A methionine in a surface loop of Bacillus thioredoxin offers a binder a long, flexible, nonpolar side chain to gather around. The binder here is a nanobody, numbered sequentially rather than by an antibody scheme. Every structure and outcome below is a model's prediction, not an experimental result.

Target: MKVIKFKQNACRPCQMLENFHTFELGVEPDITYNLSNGDDESINAAMKFGIMAAPVLVLVDDDENEIERIVGFDGKQDLIRDMFLKAGRIEG

Starting nanobody: QVQLVESGGGLVQAGGSLRLSCAASGRTFSINAMGWFRRAPGKEREFVATIAFILGLPFYTDSVKGRFTISRDHAKNTVSLQMNSLRPEDTAVYYCAALVSERFSLFAETWDYWGQGTRVTVSA

Structure prediction before any mutation:
Amino acid sequence: MKVIKFKQNACRPCQMLENFHTFELGVEPDITYNLSNGDDESINAAMKFGIMAAPVLVLVDDDENEIERIVGFDGKQDLIRDMFLKAGRIEG
Amino acid sequence: QVQLVESGGGLVQAGGSLRLSCAASGRTFSINAMGWFRRAPGKEREFVATIAFILGLPFYTDSVKGRFTISRDHAKNTVSLQMNSLRPEDTAVYYCAALVSERFSLFAETWDYWGQGTRVTVSA
């Protein structure tokens, strides 16, 4: 399982999410797409997962099929921790 | 509820241009995206383009990238589809659609509100 993050520039909840997973959980997503870059790879990933807001975390299986997602940051810290636990990126 | 009204369809020669418009009315503050689907004769509706309102980001199906541009006029609750370099295979009824969900899909049946359609015919 992997964790994919979608973000934008000038996005306060994106910054709060990044601060949380980096400094409180000590973990990085396996893939980060910054949609403000406008590159084909990020746009195609956003289309594949139907991304309409930022930030979004997506837990995927080894074939990149979506298992679950978390939209936004505020009030979701426990869900975010659990997602990284499920992915095996942090320890309980 | 939300009502969608398309305009701008017509007959054009290959290589020409058309601009479609879709005006939204009603409870429009709940809309997260607006977009365009099309139905060619004998086929199912297919995704063409959308603009995600929160992201401010347009998405296009591959066959129209570089030729079509979707844009939003916030003041008028209107989205437009500028269609350039039109080809006969672009001939279809074009439908405006609106979505209140947190995620979009390329499948038409997941979209919440629909216009009546406007016909675009591109002659060879």

That methionine is the target's M52, and the nanobody meets it with A52 from CDR2 and with L99 and F104 from CDR3. CDR2 also reaches the target's helical residues L35, I43, A46 and M47, while framework K65 hydrogen-bonds to target N44. Each round mutates the template, meaning the best design so far, beginning with the starting nanobody.

## Round 1: L55→I

In CDR2, L55 makes a backbone hydrogen bond to target Q8 and lies against Q8, L35, I51, M52, A53 and A54. Carrying L55→I, the binder is predicted to bind worse than the template. No reliable pose emerges. Isoleucine branches closer to the backbone and may fit these surroundings less well.

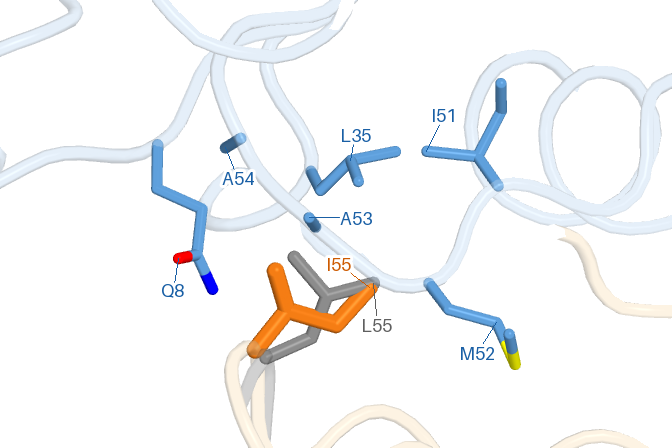
L55→I near target Q8, L35 and I51 to A54, with the old side chain gray, the new one orange and target residues blue. Only one of the repeated predictions is pictured each time, with dashes for its possible hydrogen bonds; the discussion ignores those that don't recur across predictions.

## Round 2: F104→Y

F104 in CDR3 rests on target M47, G50 and M52, and its backbone hydrogen-bonds to that of G50. Here is the binder with F104→Y, which falls far below the template in predicted binding. Its placement becomes uncertain, and a plausible cause is that the added hydroxyl finds neither room nor a partner.

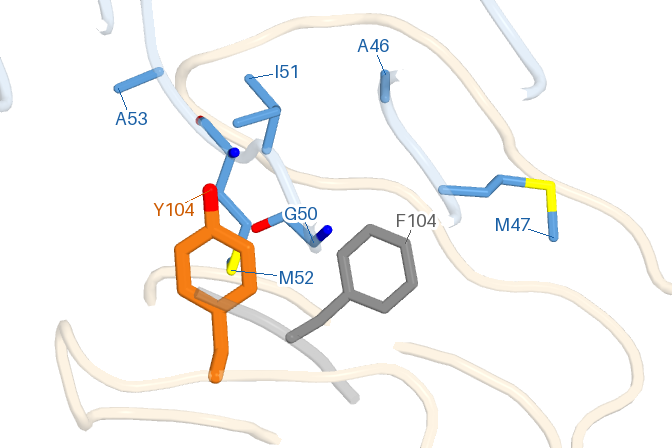
F104→Y laid onto the template's pose, near target M47, G50 and M52.

## Round 3: L55→I + L57→I + S101→G

Alongside L55 and its broad patch, the binder's L57 touches target L35 and I43, while S101 in CDR3 grazes M52. This variant's modelled binding parallels that of the template, which stays. I55 keeps only target Q8, M52 and A53, without the hydrogen bond, and I57 keeps L35. Binder F47 gains contact with target M47, and binder R103 with G50, perhaps offsetting the losses.

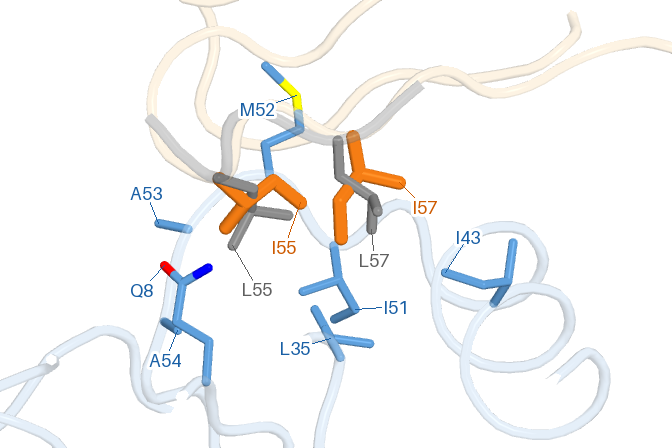
L55→I and L57→I near target Q8, L35, I43 and M52.

## Round 4: R103→L

R103 in CDR3 forms a salt bridge with target E66 and lies against target R69, despite their like charges. With R103→L, the binder is expected to bind far worse than the template. The model finds no dependable arrangement. Leucine cannot pair with glutamate, so the salt bridge probably matters more than any relief from repulsion.

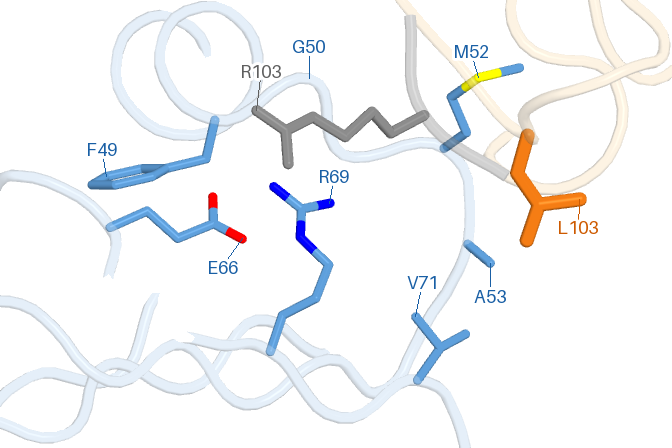
R103→L laid onto the template's pose, near target G50, E66 and R69.

## Round 5: F59→L

The ring of F59 in CDR2 covers I43, A46 and M47 on a target helix. This is the binder carrying F59→L, which greatly underperforms the template in computed binding. No clear pose results. Leucine is still hydrophobic, but likely too small to span this helical face.

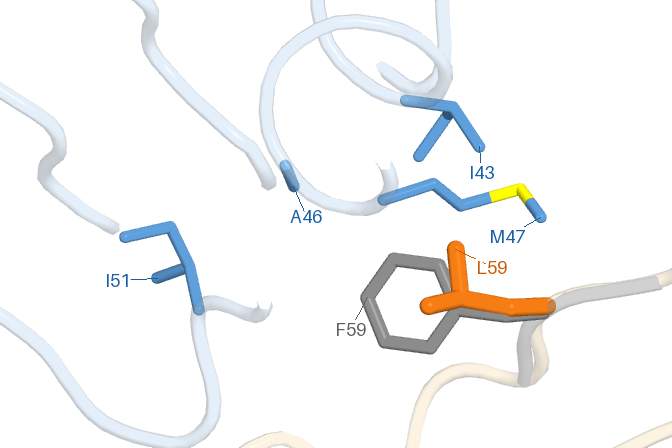
F59→L laid onto the template's pose, near target I43, A46, M47 and I51.

## Round 6: L55→I + L106→R + T110→S

L55, which spans target Q8 and the M52 loop, changes with two CDR3 residues: L106, touching target M47, and T110, with no lasting contact. The variant's predicted binding is about level with the template's, so nothing carries forward. I55 holds the Q8 hydrogen bond over a smaller patch, and S110 stays off the target. R106 still touches M47, presumably through its nonpolar stem.

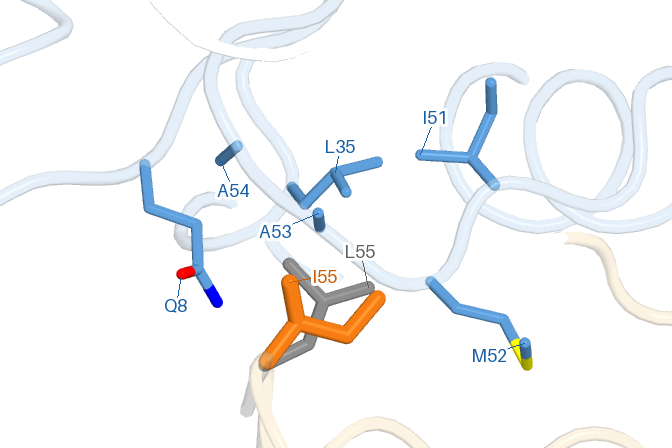
L55→I near target Q8, L35, M52 and A53.

## Round 7: N32→Y + A33→H + I54→S

N32 and A33 in CDR1 only brush target M52, and I54 in CDR2 leans on target A53. Carrying all three mutations, the binder is predicted to bind much worse than the template. It cannot be placed reliably. Two new rings may crowd M52, or serine may give up useful nonpolar contact, but this round cannot separate the effects.

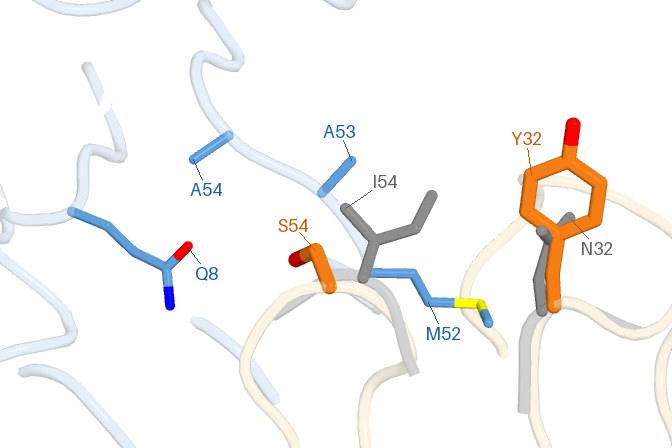
I54→S and N32→Y near target Q8, M52, A53 and A54.

## Round 8: F104→G

This mutation removes the binder's ring from target M47, G50 and M52. The result is a binder that underperforms the template in modelled binding. Its pose is unresolved. Glycine probably leaves a gap and loosens the backbone that bonds to G50.

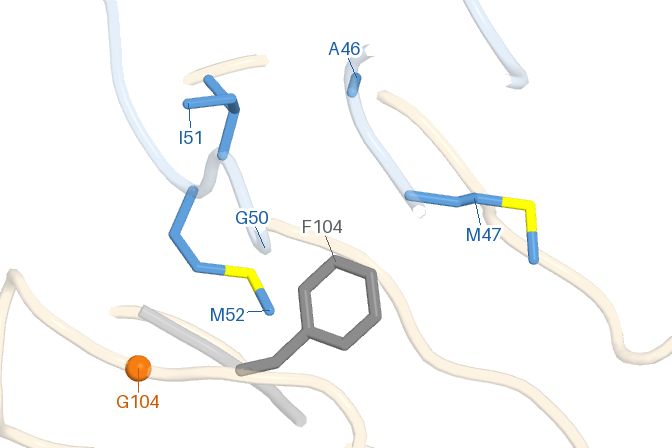
F104→G near target M47, G50 and M52.

## Round 9: S101→G + F104→Y + A108→S

Within CDR3, S101 skims target M52, F104 sits on M47, G50 and M52, and A108 has no persistent contact. The variant's computed binding falls far short of the template's, and no trustworthy pose appears. Tyrosine is the main suspect, since it causes a large loss alone in round 2.

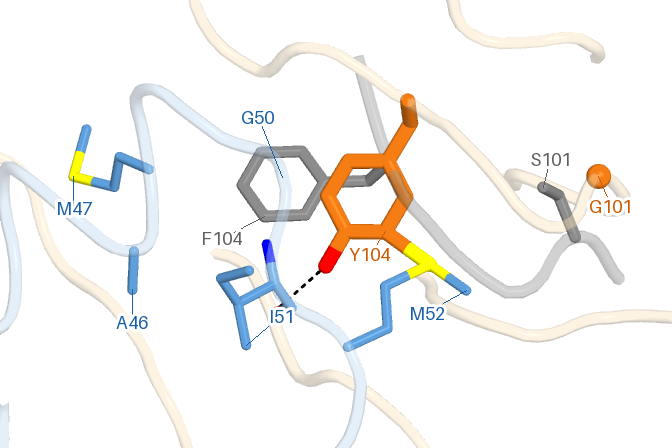
F104→Y and S101→G near target M47, G50 and M52.

## Round 10: L55→I + L57→V + L106→P

Three binder leucines change: L55 by target Q8 and the M52 loop, L57 on L35 and I43, and L106 on M47. Carrying these mutations, the binder is predicted to bind better than the template, and replaces it.

I55 keeps the hydrogen bond and touches target Q8, M52 and A53, while V57 touches only L35. P106 makes no regular contact, and the binder's framework F47 now meets target M47. Proline may stiffen CDR3, and valine may let CDR2 settle differently, but no mutation can take sole credit. Notice that L55→I, unfavorable alone, belongs to a favorable combination.

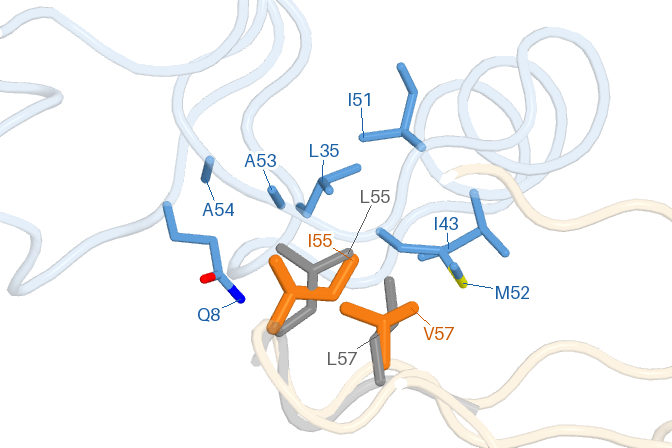
L55→I and L57→V near target Q8, L35, I43 and M52.

## Round 11: F107→A

F107 in CDR3 has no sustained contact with the target. Here is the binder with F107→A, which outperforms the template in predicted binding and becomes the new one. A107 does not engage the target either, so contacts do not explain the gain. Losing a bulky ring may help the loop adopt its bound shape.

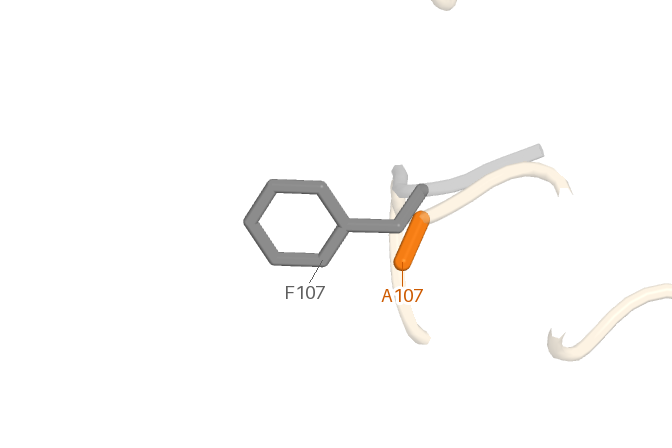
F107→A, with no target residue close enough to draw.

## Round 12: P58→T

P58 sits between V57 and F59 in CDR2 and just grazes target I43. The P58→T variant's modelled binding parallels the template's, and proline stays. Threonine touches I43 just as lightly, suggesting that the proline ring is not essential.

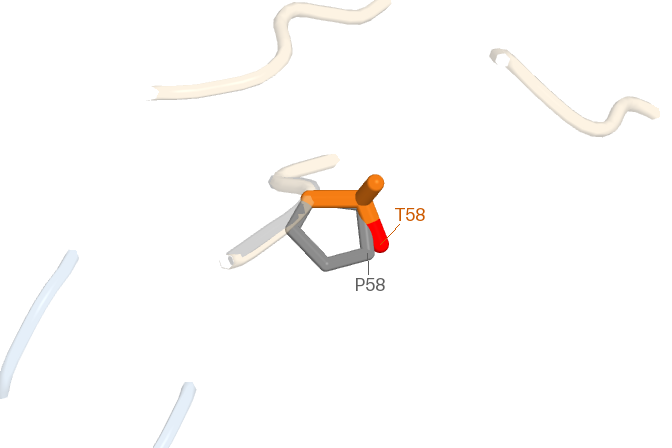
P58→T, with no target residue near enough to show.

## Round 13: A52→L + I55→L + R103→Y

Binder A52 touches target M52, and I55 meets Q8, M52 and A53. R103 pairs with target E66 and lies against G50 and R69. With these three mutations, the binder is expected to bind far worse than the template. No settled pose remains. Crowding at M52 and loss of the salt bridge are both plausible causes.

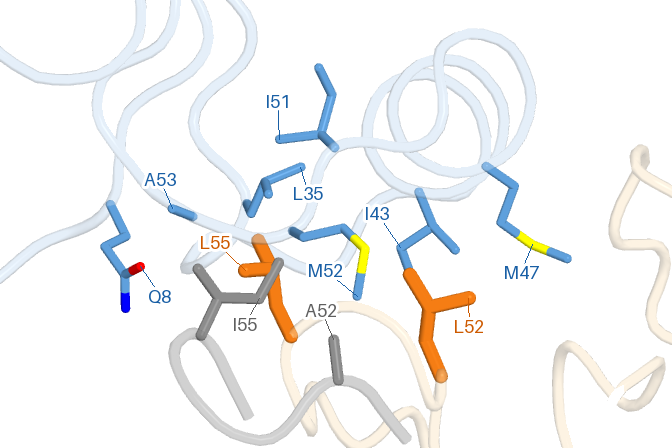
I55→L and A52→L near target Q8, L35, I51 and M52.

## Round 14: P58→I

The binder's P58, at the fringe of target I43, now becomes isoleucine. This gives a binder that greatly underperforms the template in computed binding. I58 still only brushes I43, so contacts do not account for the loss. Since similarly branched threonine is tolerated, the trouble may be isoleucine's extra bulk or lack of polarity.

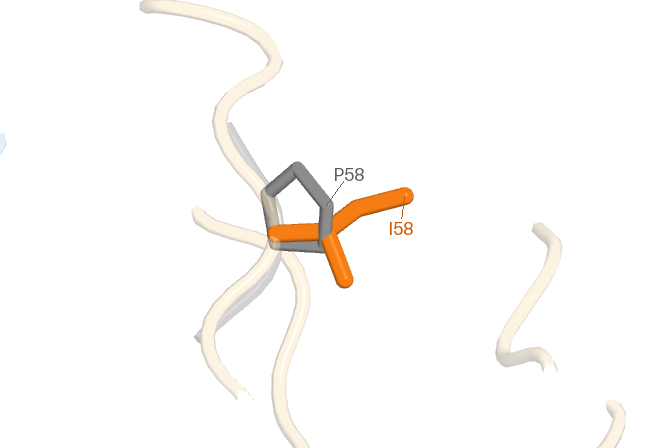
P58→I, with no target residue within drawing range.

## Round 15: R103→Y

R103, the binder's partner for target E66 and neighbor of G50 and R69, changes alone. The R103→Y variant's predicted binding is far below the template's, and its position on the target is uncertain. Both leucine and tyrosine fare badly here, which points to a need for arginine's charge and reach.

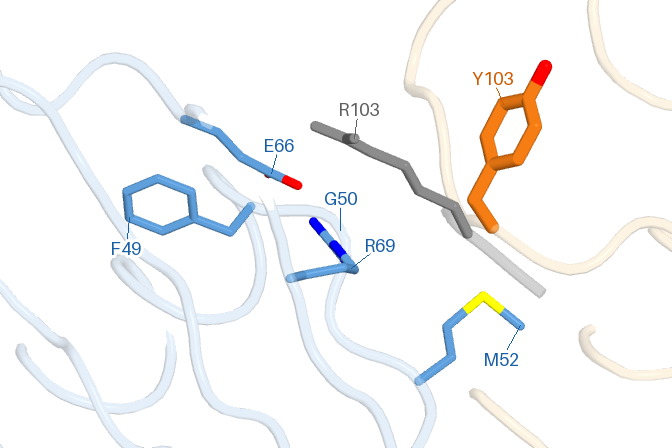
R103→Y laid onto the template's pose, near target G50, E66 and R69.

## Round 16: F59→Y

Binder F59 lies across target I43, A46 and M47. Carrying F59→Y, the binder is predicted to bind better than the template, and takes its place. Y59 keeps all three contacts and adds a hydrogen bond to the backbone of target I51, which binder I55 now also touches. The likely advantage is a ring that still covers the helix while its hydroxyl reaches a polar partner. Compare position 104, where the same substitution is costly.

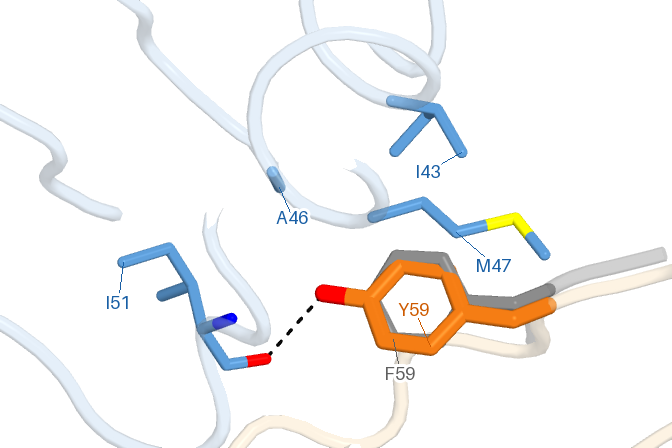
F59→Y near target I43, A46, M47 and I51.

## Round 17: I55→M

Binder I55 touches target Q8, I51, M52 and A53, with a backbone hydrogen bond to Q8. Here is the binder with I55→M, which underperforms the template in modelled binding. M55 keeps all of these and adds target L35, so contacts alone do not explain the drop. Ordering a flexible methionine may cost more than the added contact returns.

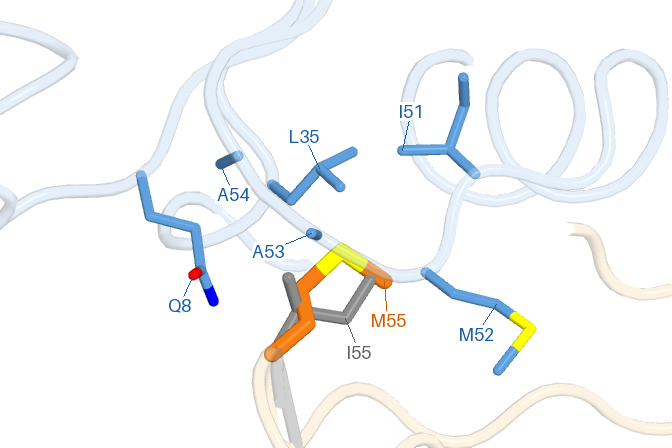
I55→M near target Q8, L35, I51 and M52.

## Round 18: F104→S

Binder F104 still covers target M47, G50 and M52. The F104→S variant's computed binding trails the template's by a wide margin, with no convincing pose. A small polar side chain presumably cannot replace the ring's packing. Together with tyrosine and glycine, serine suggests that this spot needs both bulk and a wholly nonpolar side chain.

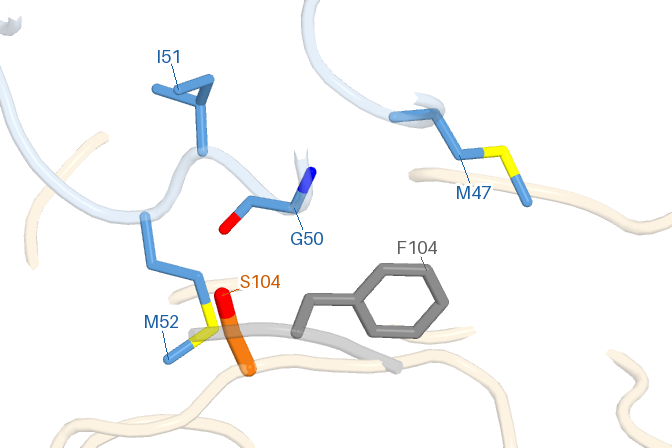
F104→S laid onto the template's pose, near target M47, G50, I51 and M52.

## Round 19: V57→L

Binder V57 touches target L35, and this mutation restores the starting residue. Carrying V57→L, the binder is predicted to bind worse than the template. L57 meets target I43 instead of L35, suggesting that the shorter valine sits better in the present CDR2.

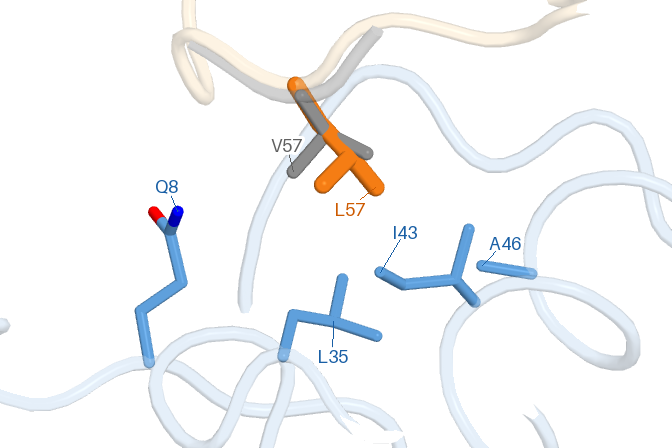
V57→L near target Q8, L35, I43 and A46.

## What the target wants

The best design is the template from round 16, carrying L55→I + L57→V + F59→Y + L106→P + F107→A. Its predicted binding is far better than the starting nanobody's, and its modelled interface is well defined.

Final nanobody: QVQLVESGGGLVQAGGSLRLSCAASGRTFSINAMGWFRRAPGKEREFVATIAFIIGVPYYTDSVKGRFTISRDHAKNTVSLQMNSLRPEDTAVYYCAALVSERFSPAAETWDYWGQGTRVTVSA

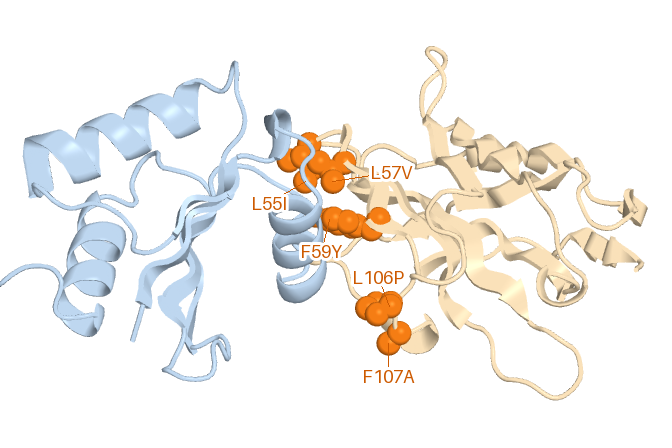
The final complex, with the target pale blue, the binder pale orange and side chains that differ from the start as orange spheres.

The predictions favor a largely nonpolar cradle for target M52, formed by binder N32, A52, I55, L99 and F104. They favor phenylalanine at binder position 104, arginine at 103 to pair with target E66, and tyrosine at 59 to cover the helix and bond to the backbone of target I51. In the final setting, the β-branched I55 and V57 do better than methionine and leucine respectively. The framework adds F47 against target M47 and K65 bonded to N44, while P106 and A107 suit CDR3 without steady contact.

The predictions disfavor removing the charge at 103, shrinking the ring at 59 to leucine, removing or hydroxylating the ring at 104, and placing isoleucine at 58. Larger side chains at binder positions 32, 33 and 52 also look risky, though they appear only in combinations. On this surface, the predictions favor closely fitting nonpolar side chains, with polar groups where the target offers a partner.